The target is an HTH arsR-type domain-containing protein from Corynebacterium: MTTVQLAFNNSAAASVIAALDSPLRISIITRLAERDHYVHELVKATGKSQPLISQHLRVLKQAGIVSSERNGREVTYSLVAPEVLTLLEDAAKIAS

The starting antibody Fv, numbered sequentially along each chain, is: VH: QVQLVQSGAEVKKPGSSVKVSCKASGGTFTDYAMHWVRQAPGQGLEWIGMIDPETGRTNYNQKFKGRATITADKSTSTAYMELSSLRSEDTAVYYCARYVASSPSYSWYWGQGTLVTVSS VL: QIQLTQSPSSLSASVGDRVTITCSASSSVGSIYWYQQKPGKAPKAWIYLTSRLQSGVPSRFSGSGSGTDYTLTISSLQPEDFATYYCQQKYNGRLTFGGGTKVEIK

All structures and binding outcomes described here are predictions from modelled interfaces, not measurements.

## Mutant 1

For VH Y106K with VL K90G and N92S, the predicted change in binding is a decrease. In the starting template, VH Y106 rests against target L85, VL K90 hydrogen-bonds to the target A33 backbone, and VL N92 meets target D36. The mutant cannot be placed reliably, so no single substitution can be blamed.

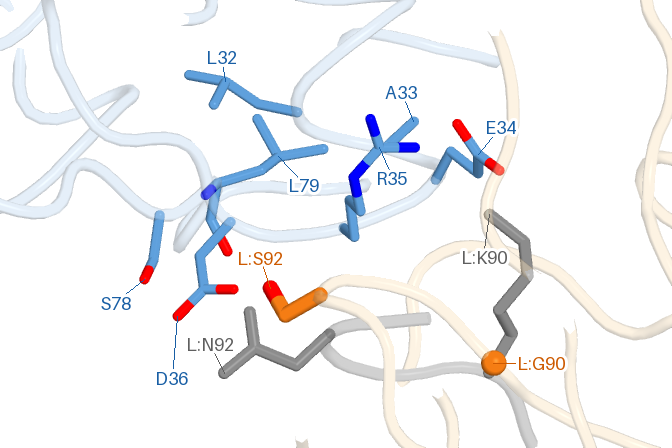
VL N92S and K90G near target A33, E34 and D36, with old side chains gray, new ones orange and target residues blue. Only one of the repeated predictions is pictured each time, with dashes for its possible hydrogen bonds; the text goes by what most predictions agree on, which may be fewer bonds.

## Mutant 2

For the variant with VH D52N, VH T55H and VL K90M, predicted affinity stays about level, and the template is kept. VH N52 loses the salt bridge to target R35, and VL M90 the hydrogen bond to target A33. VH H55 may compensate by contacting target Y38 and hydrogen-bonding to E41.

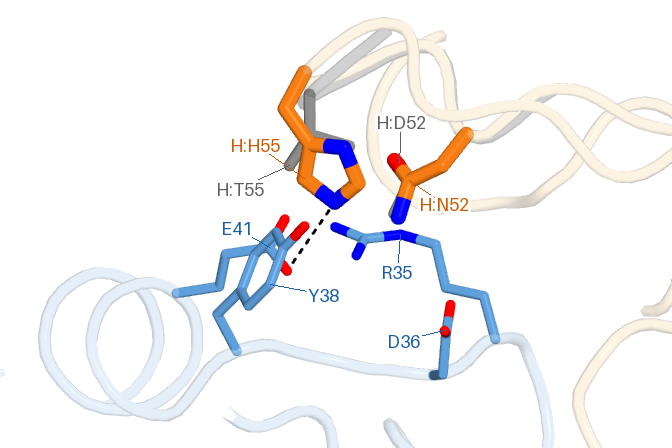
VH D52N and T55H near target R35, Y38 and E41, with the template overlaid on the new pose.

## Mutant 3

In mutant VH Y106D, predicted binding is greatly diminished. No reliable pose is obtained, but a short, charged aspartate is probably a poor replacement for an aromatic ring against the hydrophobic target L85.

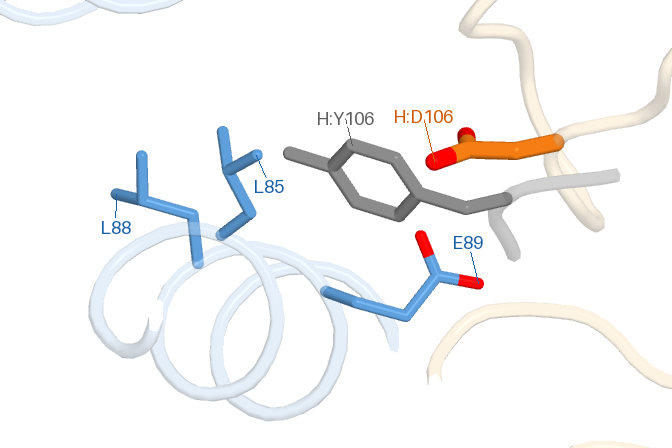
VH Y106D beside target L85, L88 and E89.

## Mutant 4

Grafting VL Y48W onto the template sharply loosens its modelled grip. This framework tyrosine lies against target E89 and hydrogen-bonds to it. Tryptophan is bulkier and lacks the hydroxyl, either of which could matter, though the mutant's placement is uncertain.

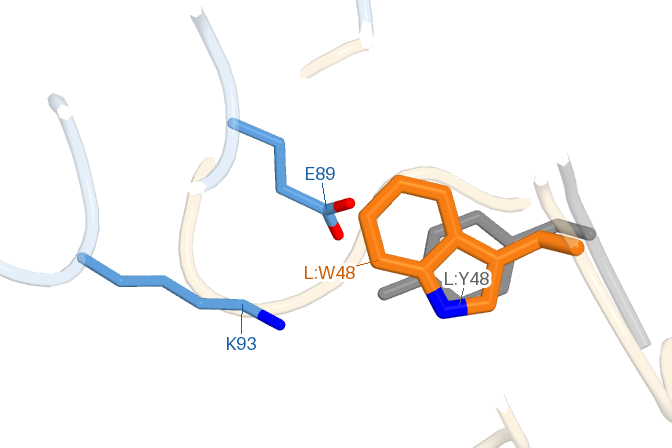
VL Y48W overlaid on the template pose, near target E89 and K93.

## Mutant 5

Tighter binding is computed for VH D31W and T55V with VL N92Y, and this mutant becomes the template. Whereas VH D31 has no stable contact, the tryptophan lies against target R31 and hydrogen-bonds through its backbone to R35. VH V55 adds nonpolar contact with target Y38 and E41. VL Y92 leaves target D36 for S67, S78 and V80, hydrogen-bonding to S67. The broader packing plausibly helps, but individual contributions are unresolved.

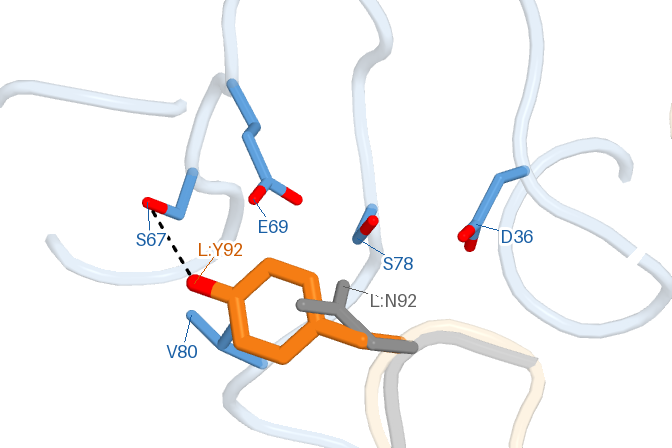
VL N92Y near target D36, S67, S78 and V80, with the earlier binder overlaid on the new pose.

## Mutant 6

For VL L49Y, the predicted change in binding is a large decrease. The leucine in CDR-L2 makes hydrophobic contact with target L85. The mutant has no dependable pose, and the larger, more polar tyrosine may not fit against this helix.

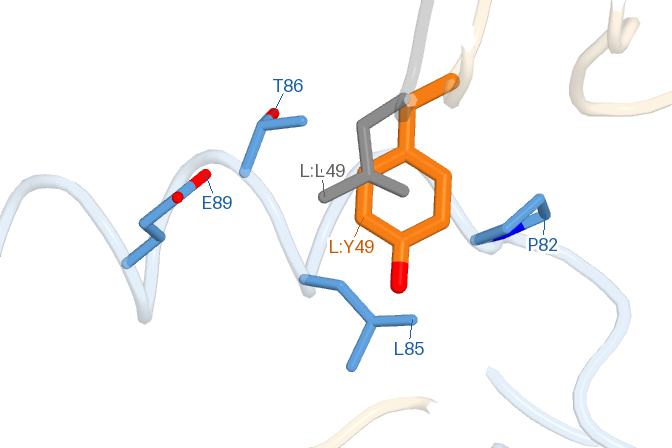
VL L49Y beside target P82, L85, T86 and E89.

## Mutant 7

For the VH P104H variant, predicted affinity is essentially level with the template, which is retained. Both residues only graze target E89, suggesting a peripheral position. Elsewhere, VH E54 gains a salt bridge to target K44, while VH A101 loses contact with target A33.

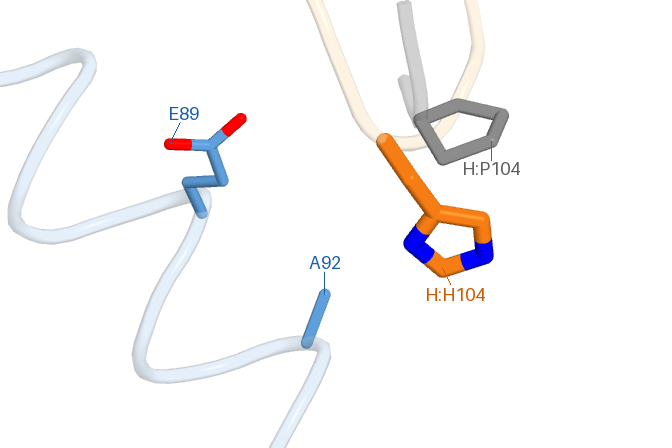
VH P104H near target E89 and A92.

## Mutant 8

In mutant VL K90M, predicted binding is enhanced, and the substitution is carried forward. The lysine's hydrogen bond to the target A33 backbone gives way to methionine packing against target E34. The pose also shifts, bringing VH W31 to target S27 and T30, so the benefit may not be purely local. In mutant 2, the accompanying substitutions or the different template may mask it.

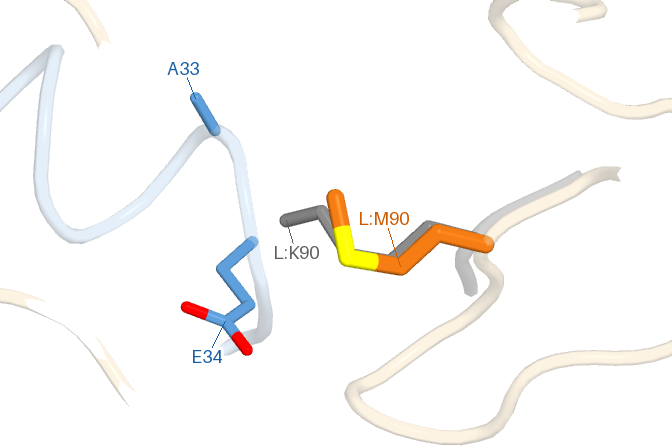
VL K90M near target A33 and E34, with the earlier binder overlaid on the new pose.

## Mutant 9

Introducing VH A33N into the template greatly loosens its predicted hold. The alanine's backbone hydrogen-bonds to target E34, a close approach that may leave little room for a larger side chain. The mutant's pose is too uncertain to confirm this.

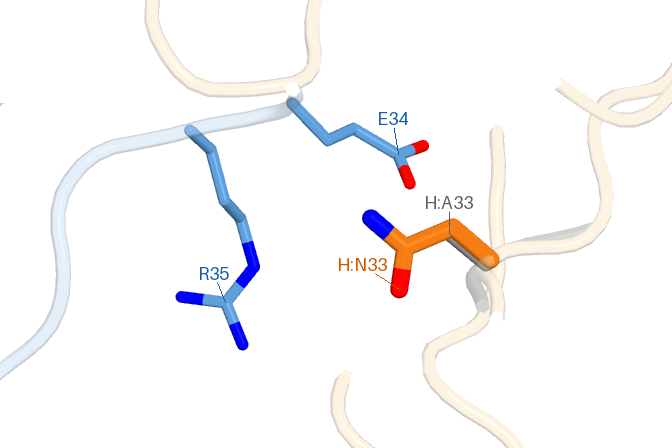
VH A33N overlaid on the template pose, near target E34 and R35.

## Mutant 10

Much weaker binding is computed for VH S105T and Y106T with VL R52N. In the template, VH S105 only brushes the target, but VH Y106 covers target L85, L88 and E89, and VL R52 forms salt bridges with target E89 and D90. No credible pose emerges, possibly because both the ring and the charge holding this helix are removed.

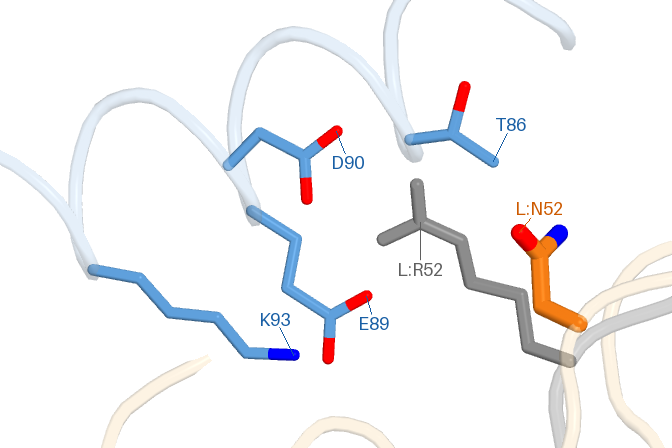
VL R52N overlaid on the template pose, near target T86, E89, D90 and K93.

## Mutant 11

For VH W31R, the predicted change in binding is an increase, and the template is updated. The tryptophan's contacts with target S27, T30, A45 and T46 are exchanged for a salt bridge to target E34. In the shifted pose, the backbones of VH T30 and R31 hydrogen-bond to target R35. These gains appear to outweigh repulsion from the nearby target R31.

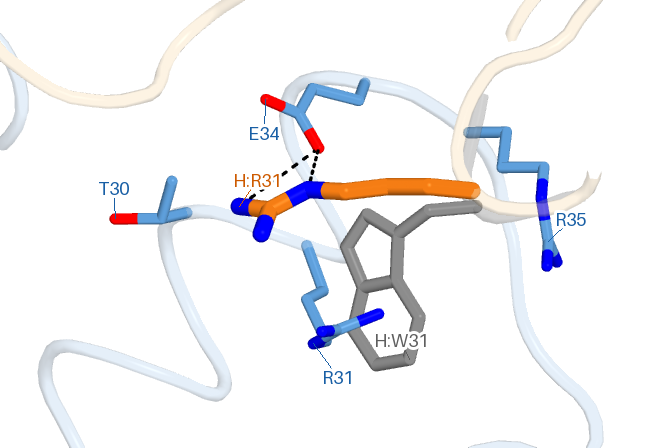
VH W31R near target T30, R31, E34 and R35, with the earlier binder overlaid on the new pose.

## Mutant 12

For the variant with VH A33Q, VH R57M and VL R52Q, predicted affinity falls steeply. The pose shifts, and VH Q33 gains hydrogen bonds to target E34 and R35. However, VH M57 loses the salt bridge to target E41, and VL Q52 loses those to target E89 and D90. Removing both arginines from acidic sites is a likely cause, though neither is tested alone.

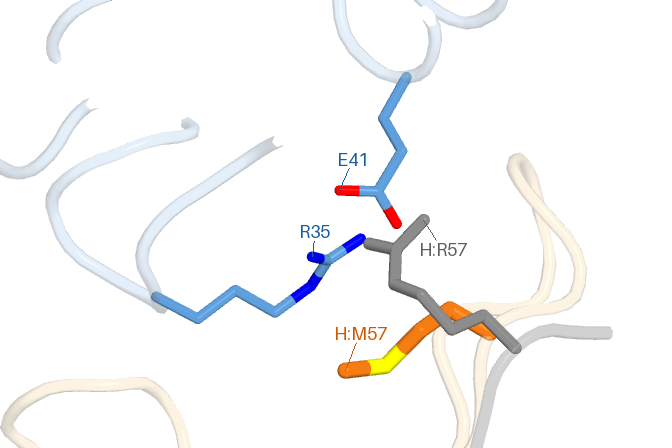
VH R57M near target R35 and E41, with the template overlaid on the new pose.

## Mutant 13

In mutant VH V55H, modelled binding is diminished. Valine touches target Y38 and E41, whereas histidine keeps only E41, and the neighbouring VH E54 switches its salt bridge from target K44 to R35. The polar ring seems to seat CDR-H2 less well than the compact valine.

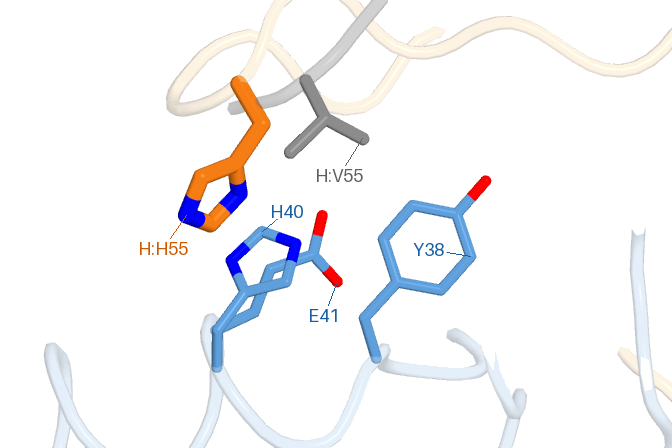
VH V55H beside target Y38, H40 and E41.

## Mutant 14

Grafting VH Y99W, VH A101K and VL R52S onto the template greatly loosens its predicted grip. VH W99 trades packing against target A33 for a hydrogen bond to that residue's backbone and contact with target E34. VH K101 loses the alanine's hold on target E34, and VL S52 releases target T86, E89 and D90. These losses probably dominate, but their shares cannot be separated.

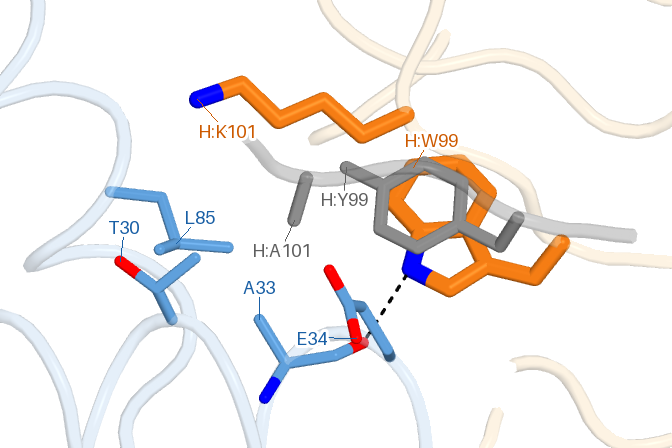
VH Y99W and A101K near target T30, A33, E34 and L85.

## Mutant 15

Weaker binding is computed for VH V55L. Leucine meets target Y38 and E41 as valine does, so local contacts do not explain the result. Its different shape may disturb the fit elsewhere, since VH T30 loses its hydrogen bond to target R35 and VH R31 its packing against target R31.

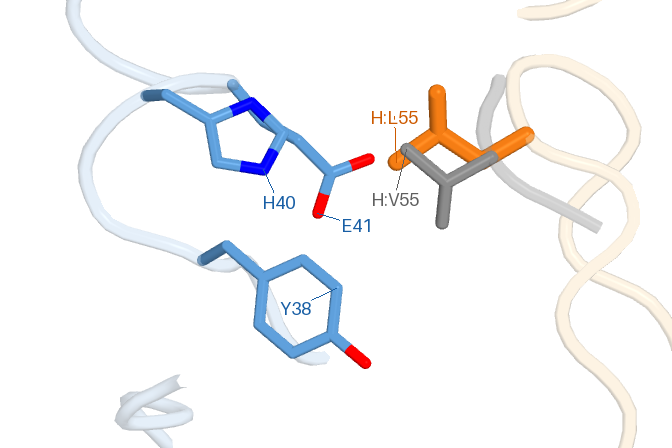
VH V55L beside target Y38, H40 and E41.

## Mutant 16

For VH R31D, which restores the starting residue, the predicted change in binding is a large decrease. The backbone hydrogen bond to target R35 survives, but the salt bridge to target E34 and packing against target R31 disappear. Aspartate is presumably too short for that packing, and its charge is unsuited to target E34.

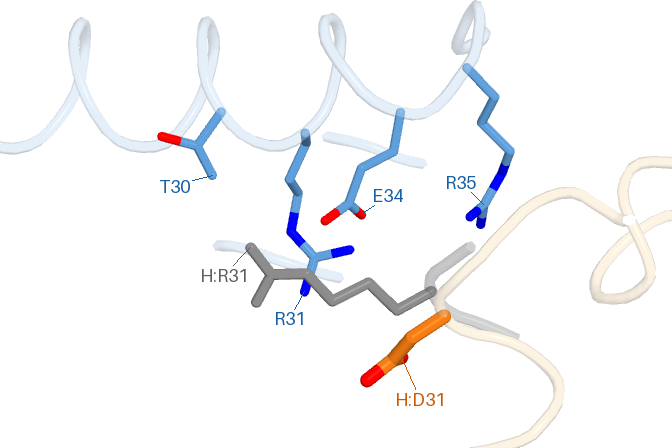
VH R31D near target T30, R31, E34 and R35.

## Final design and target preferences

Mutant 11 ranks best, with predicted binding far stronger than that of the start. It carries VH D31R and T55V with VL K90M and N92Y: VH: QVQLVQSGAEVKKPGSSVKVSCKASGGTFTRYAMHWVRQAPGQGLEWIGMIDPEVGRTNYNQKFKGRATITADKSTSTAYMELSSLRSEDTAVYYCARYVASSPSYSWYWGQGTLVTVSS VL: QIQLTQSPSSLSASVGDRVTITCSASSSVGSIYWYQQKPGKAPKAWIYLTSRLQSGVPSRFSGSGSGTDYTLTISSLQPEDFATYYCQQMYYGRLTFGGGTKVEIK

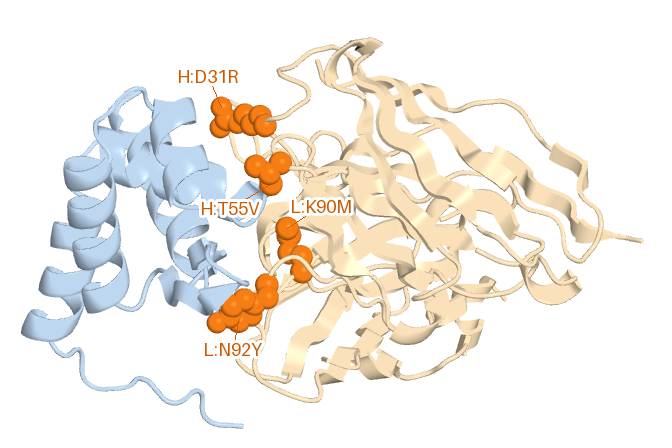
The final complex, with the target pale blue, the binder pale orange and side chains that differ from the start as orange spheres.

The predictions favor arginines facing the target's acidic residues: VH R31 at target E34, VH R57 at target E41, and VL R52 at target E89 and D90. Only the first is supported by single substitutions. In the final model, VH D52 and E54 supply the opposite charge to target R35 and K44, while the CDR-H1 and CDR-H3 backbones hydrogen-bond to target R35 and E34, respectively.

Along the target helix bearing L85 and E89, the models prefer tyrosine at VH 106 and VL 48 and leucine at VL 49. They also favor a compact valine at VH 55 against target Y38, and methionine over lysine at VL 90. Tyrosine at VL 92 reaches target S67, S78 and V80, although its benefit is not isolated.

The predictions argue against aspartate at VH 31 or 106, against stripping the salt-bridging arginines, and against the larger side chains tried at VH 33, VH 55, VL 48 and VL 49.